# Reading a minibinder's interface with a GAF domain protein

The starting design is a 68-residue minibinder that lays its third strand alongside a strand of its target, a GAF domain-containing protein from Streptomycetaceae. All structures and binding outcomes here are computed, not measured.

Starting design: MEEDEEVKVEVAKKGGMLEIEIYINDVLISALKVDRETAEERKKIFEKDPNPRIAELVVDAIDEFLEQ

Target: MTQPPGNSHATAQQVERDAALRALGLTGPDRDLDAFATRLAEAADMPYAMVNIFGSEQQFFGLHTPSDASDLPSVGRSMPLDHGFCPEVVDRKLPLILPDVFAHPRFAGNAVVDLIGIRTYAGAPLLHGGTVLGTVCYVGQEDQPLSTGRASLNLIQQHRDEVMAFLYQRAGYQP

The predicted pose of the binder on its target:
Amino acid sequence: MTQPPGNSHATAQQVERDAALRALGLTGPDRDLDAFATRLAEAADMPYAMVNIFGSEQQFFGLHTPSDASDLPSVGRSMPLDHGFCPEVVDRKLPLILPDVFAHPRFAGNAVVDLIGIRTYAGAPLLHGGTVLGTVCYVGQEDQPLSTGRASLNLIQQHRDEVMAFLYQRAGYQP
Amino acid sequence: MEEDEEVKVEVAKKGGMLEIEIYINDVLISALKVDRETAEERKKIFEKDPNPRIAELVVDAIDEFLEQ
Repeated sequence: MTQPPGNSHATAQQVERDAALRALGLTGPDRDLDAFATRLAEAADMPYAMVNIFGSEQQFFGLHTPSDASDLPSVGRSMPLDHGFCPEVVDRKLPLILPDVFAHPRFAGNAVVDLIGIRTYAGAPLLHGGTVLGTVCYVGQEDQPLSTGRASLNLIQQHRDEVMAFLYQRAGYQP
Repeated sequence: MEEDEEVKVEVAKKGGMLEIEIYINDVLISALKVDRETAEERKKIFEKDPNPRIAELVVDAIDEFLEQ
């Protein structure tokens, strides 16, 4: 659980997360994590992908975003902890697949739908033991056929596993 | 057009693992695999799930798996 204000359980989880981030050398935006985000965006054929680390806010330590030459807006490297779809991934410690966010009224009202026109999402949790560090995710502005959900699930979980394997190898950590 | 979320789970047991797929409105939205060593931890997470139907269905599937 992330640290919302005033929750002692959230404080304990933040201590565990901070320790895990230090152990894995996750201190900020990272060229290798940007490369993972780009590979995910290319594999999913999506304009945005992130390696998203939860701390005092959501921070994109890996980011693939459209260039200024695109008709699509670029995005920055941070957003509030309660924005987007990744908080649900973190809370459940499970992937979330939304080929068409409008198929689910609960998700259609999310602020990112209005802010950058998101219509499709896939995300998976970055887990270090029982501690969630954040997510690997992609988003796009065109909904996808509902039948694509299983392929999206397999893809996002594969990339999540590749990111975690990379982090462990770089840190010399034995899971 | 307001719709209640219709939650379903599909379960399978393979090689000592329980596989659970979660569907909302007939759309796959998530999945998990549990074994007997991780089942209690997963159950605790889902007992607190804000969607009471997801909580009920996932917890019931895990409880049934643990009872055998």

Binder I29 pairs backbone to backbone with target I97, and binder S30 hydrogen-bonds to the backbone of target P95. On one side, binder L32, R42, F46 and D49 gather around target R92, K93 and L94. Elsewhere, binder I24 and V27 cover target H104, while binder E21, Y23 and L28 meet target R150. Throughout, residues numbered above 68 are the target's, and the rest are the binder's.

## E2W, V11T and N51D

Would E2W, V11T and N51D make the binder better? Probably, yes, and this mutant becomes the parent sequence. N51 only grazes target R92 and R106, whereas the negatively charged D51 forms a salt bridge with R106. Positions 2 and 11 make no lasting contact before or after, so the bridge is the likeliest explanation, though it is not tested alone.

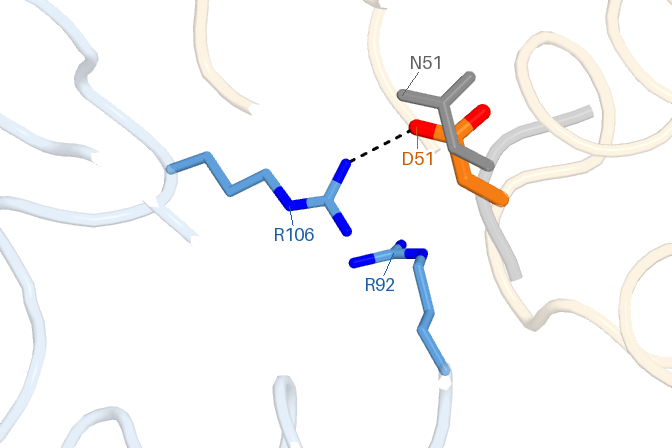
N51D beside target R92 and R106, with the old side chain gray, the new one orange and target residues blue. Throughout, dashed lines are the polar contacts of just the one model drawn; the text goes by what most predictions agree on, which may be fewer bonds.

## E5L and E21Q

If you tried E5L with E21Q, what would you anticipate for binding? A steep predicted decline. In the parent sequence, E5 brushes target H104, P105 and R106, and E21 forms a salt bridge with R150. The mutant cannot be placed reliably on the target, perhaps because both mutations remove negative charge facing arginines.

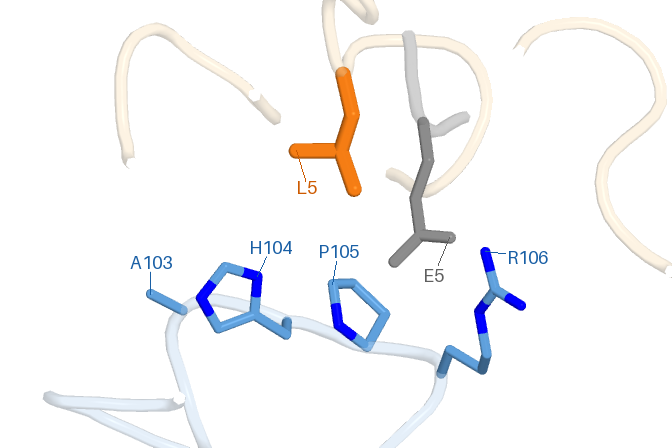
E5L beside target A103, H104, P105 and R106.

## W2E and R53E

Would you keep the W2E and R53E mutant or drop it? Keep it; predicted binding improves, and both mutations carry forward. R53 holds a positive charge near target R106, and E53 turns that likely repulsion into a salt bridge. The restored E2 also rests against P105, and E5 settles against H104, so the credit may be shared.

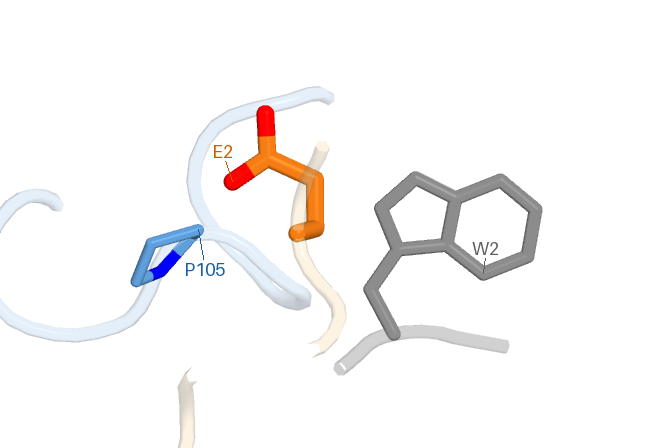
W2E beside target P105, with the old binder laid onto the new pose.

## E2S, I45G and E53R

With E2S, I45G and E53R, would the binder lose grip? Yes, its modelled grip loosens. S2 leaves target P105, G45 has no side chain to replace isoleucine's contact with R92 and K93, and R53 gives up the bridge to R106. E5 also loses its hold on H104 and R106. Any of these losses could contribute.

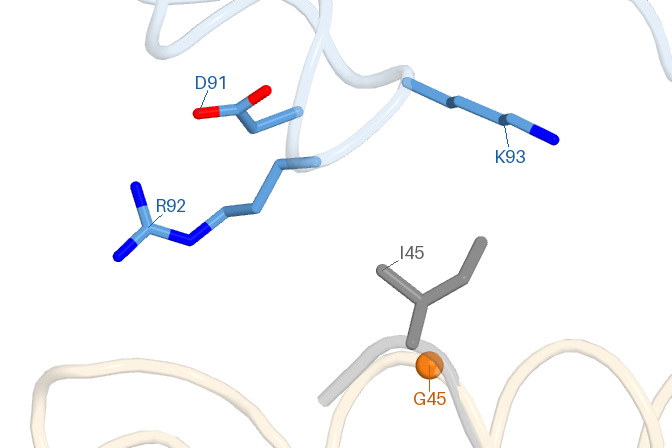
I45G beside target D91, R92 and K93.

## V7W and I45Q

Would V7W with I45Q make a stronger or a weaker candidate? Much weaker, the prediction suggests. The binder sits differently: V7 lies at the fringe of target R106, but W7 leans on R150. Q45 loses isoleucine's contact with R92 and K93. Either the added bulk or the lost nonpolar contact might prompt the move.

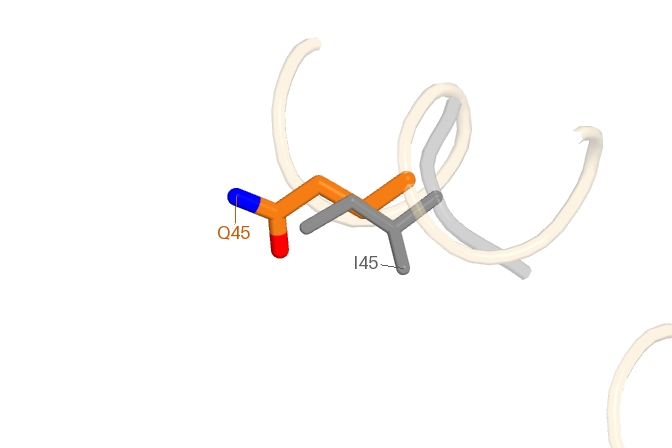
I45Q with the old binder laid onto the new pose and no target residue close enough to draw.

## E2Q, V7E and V27L

Would E2Q, V7E and V27L improve the binder? Probably not; it looks far worse. L27 touches target H104 and L146 just as valine does, while Q2 leaves P105 and E7 finds no steady partner. E5 and E53 both lose their salt bridges to R106, so the damage may be indirect.

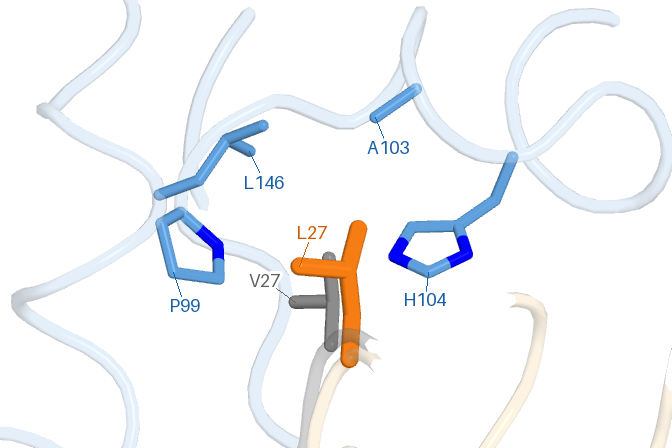
V27L among target P99, A103, H104 and L146.

## I24Q, V27H and L32W

What would you expect from I24Q, V27H and L32W? A large decline in computed binding. I24 lies against target H104, R106 and F107, but Q24 keeps only H104. Both Q24 and H27 gain hydrogen bonds to that histidine, W32 retains leucine's contact with L94, and E53 loses its bridge to R106. The new hydrogen bonds apparently do not repay what is lost.

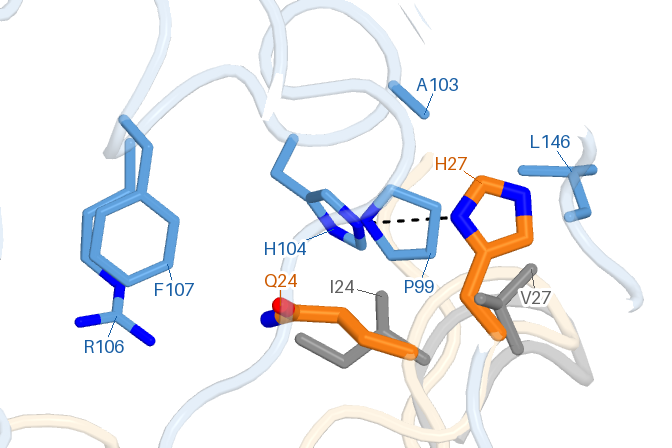
V27H and I24Q near target H104, R106, F107 and L146.

## E2H and Y23F

Would you keep or drop E2H with Y23F? Drop it; predicted binding suffers. H2 trades glutamate's contact with target P105 for a faint one with R106. F23 lacks the hydroxyl that lets tyrosine hydrogen-bond to R150, and I45 slips off K93. This pair alone cannot show which loss matters.

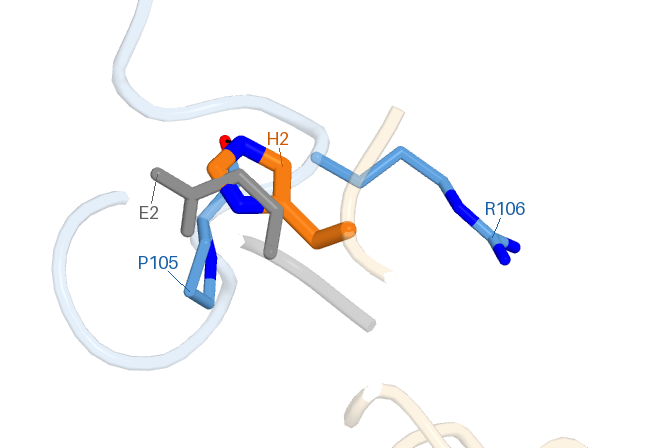
E2H beside target P105 and R106.

## I29H and A31Y

If I29H and A31Y were made, would the binder lose grip? Yes, its expected grip loosens sharply. H29 keeps the backbone pairing with target I97 and the contact with L96, and adds F107 and a hydrogen bond to R92. Y31 reaches beyond alanine to lie against L153 and Q157. Yet E5 and I24 lose contacts with R106, and R42 with L94, suggesting that larger side chains here disturb the surrounding fit.

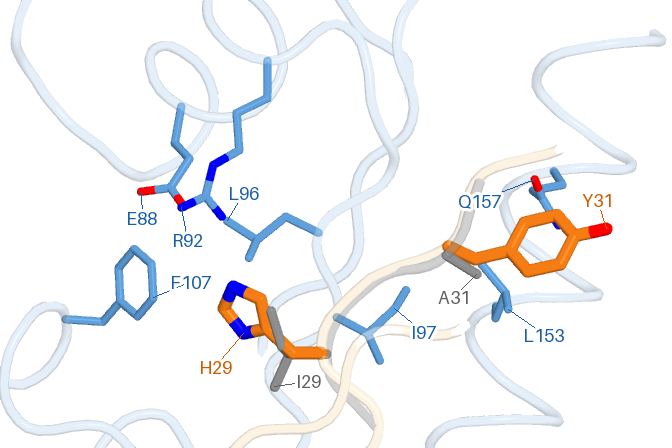
I29H and A31Y near target R92, L96, I97, F107, L153 and Q157.

## E5D and L28I

Would E5D with L28I be a stronger or a weaker candidate? Weaker, by prediction. E5 lies along target H104, P105 and R106, bonding to both the backbone and the charged end of R106. The mutant docks differently, with the shorter D5 bridging to R150 and position 28 moving from R150 to L96 and I97. Even chemically mild mutations can rearrange a modelled interface.

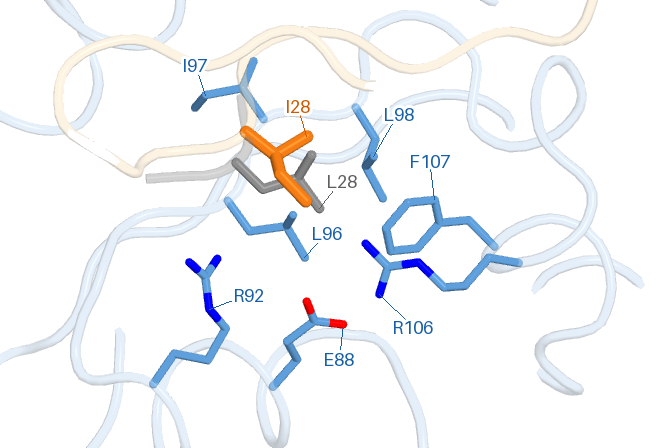
L28I near target L96, I97 and L98, with the old binder laid onto the new pose.

## Y23F and L28Q

Would Y23F and L28Q make the binder better? Probably not; it looks much worse. Both positions let go of target R150, and the binder shifts so that Q28 hydrogen-bonds to H104. Both mutants at position 28 change the binding arrangement, hinting that leucine against R150 helps position the strand, though neither isolates it.

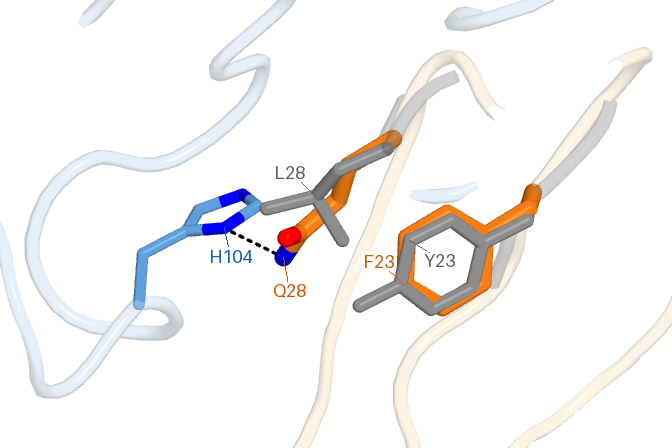
L28Q and Y23F with target H104, the old binder laid onto the new pose.

## E21F and V27E

If you tried E21F with V27E, what outcome would you anticipate? A large predicted drop in binding. F21 lies against target R150 but cannot replace glutamate's salt bridge. E27 keeps valine's neighbours and hydrogen-bonds to H104, yet placing a charge beside the nonpolar L146 may be costly. I45 also leaves R92 and K93.

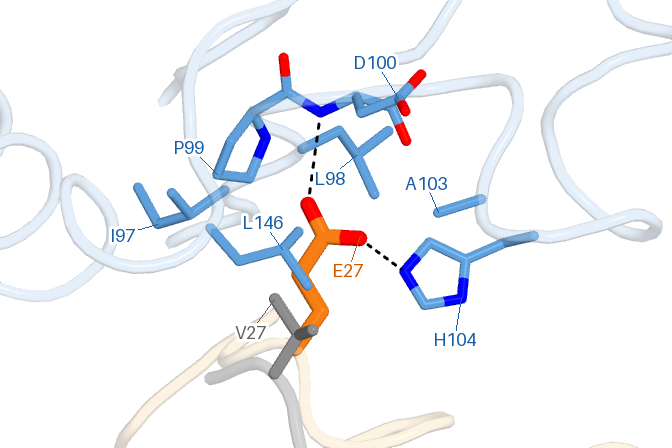
V27E among target P99, D100, A103, H104 and L146.

## Y23F and V27W

Would you keep the Y23F and V27W mutant or drop it? Keep it; modelled binding improves, making this the parent sequence. Where valine reaches only target H104 and L146, tryptophan's broad ring also covers P99, D100, A103 and P145. F23 gives up the hydrogen bond to R150, so the filled hollow is the more plausible source of the gain, although the mutations come together.

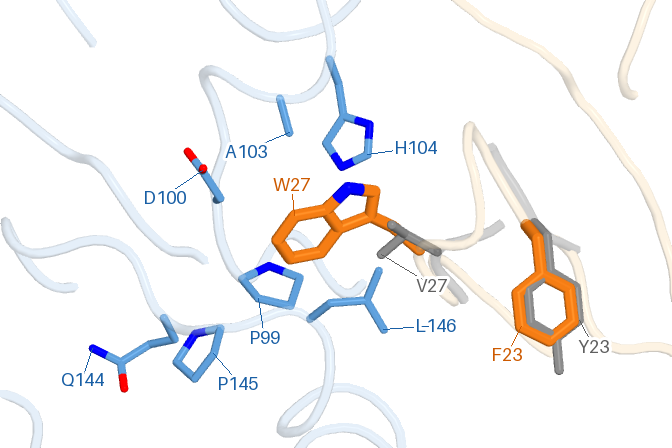
V27W and Y23F with target P99, D100, A103, H104, P145 and L146.

## E5L and W27I

Would E5L with W27I cost the binder its grip? Yes, the predicted grip loosens greatly. L5 merely skims target P105, losing glutamate's salt bridge and hydrogen bond to R106. I27 retreats to H104 and L146, leaving the rest of tryptophan's patch uncovered. Being hydrophobic seems a poor substitute for matching charge and shape.

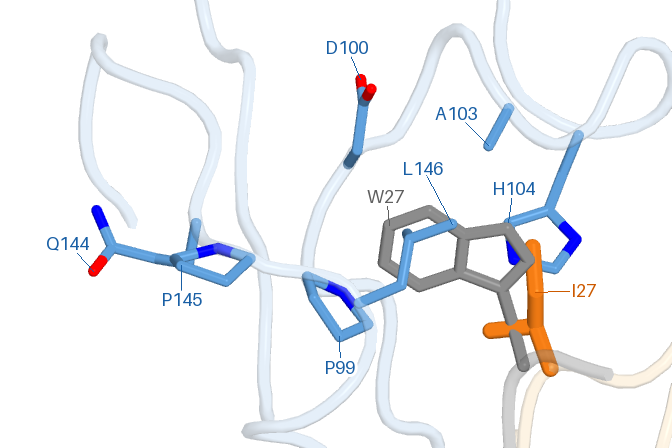
W27I among target P99, D100, A103, H104, P145 and L146.

## W27N, S30E and F46E

Would W27N, S30E and F46E give a stronger or a weaker candidate? Far weaker in the prediction, with no dependable placement on the target. The mutations remove the broad ring at 27, the serine that bonds to target P95, and the phenyl ring against R92 and L94. With no new contacts to inspect, the blame cannot be divided.

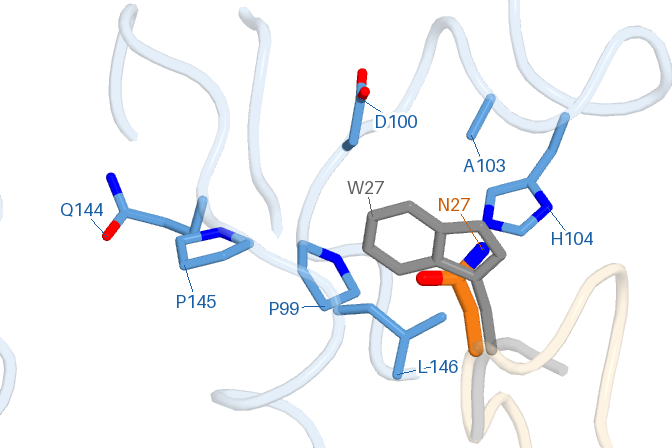
W27N near target P99, H104, P145 and L146, with the mutant laid onto the earlier design's pose.

## W27V and I29V

Would W27V and I29V make a better binder? Probably not; it looks worse. V29 preserves the backbone pairing with target I97, but V27 touches only H104 and L146. I45 also leaves R92, and E53 loses its bridge to R106. The result fits the idea that position 27 benefits from a large ring.

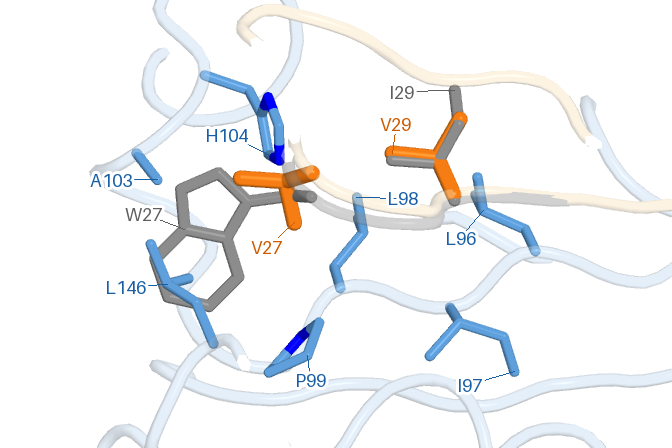
W27V and I29V near target L96, I97, P99, H104 and L146.

## N25D and W27V

What would you anticipate from N25D with W27V? A sharp fall in computed binding. D25 loses asparagine's glancing contact with target L146, and the binder resettles with V27 against L94, P95 and L153. Tryptophan may help anchor the original arrangement, but valine supports it in earlier designs, so the new charge could matter too.

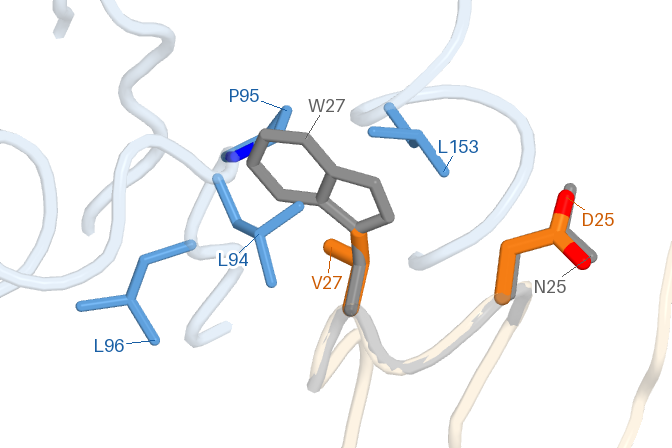
W27V and N25D with target L94, P95, L96 and L153, the old binder laid onto the new pose.

## The resulting design and what the target favors

The best design is the Y23F and V27W mutant, which also carries V11T, N51D and R53E. It is predicted to bind far better than the starting design, and its interface is modelled with confidence.

Final design: MEEDEEVKVETAKKGGMLEIEIFINDWLISALKVDRETAEERKKIFEKDPDPEIAELVVDAIDEFLEQ

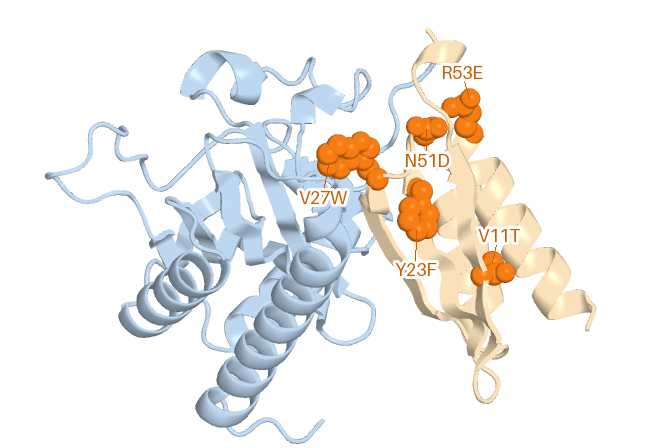
The whole final complex, with the target pale blue, the binder pale orange and side chains that differ from the start as orange spheres.

The predictions favor a binder that pairs its strand with the target's, holding I29 against target I97 and S30 against P95, and that meets the nearby arginines with acids. Binder E5, D51 and E53 surround target R106, E21 pairs with R150, and D49 pairs with R92.

They also favor well-fitted nonpolar side chains: tryptophan at binder position 27 between target P99, H104 and L146, isoleucine at 24 against H104, leucine at 28 against R150, and L32, I45 and F46 over the R92 and L94 patch. The hydroxyl at position 23 appears dispensable alongside W27.

Because every mutant combines mutations, the warnings are inferences. The predictions disfavor removing the interface acids, placing positive charge near target R106, crowding binder positions 29 and 31, and putting small or polar side chains where the nonpolar ones sit, even when that buys a new hydrogen bond.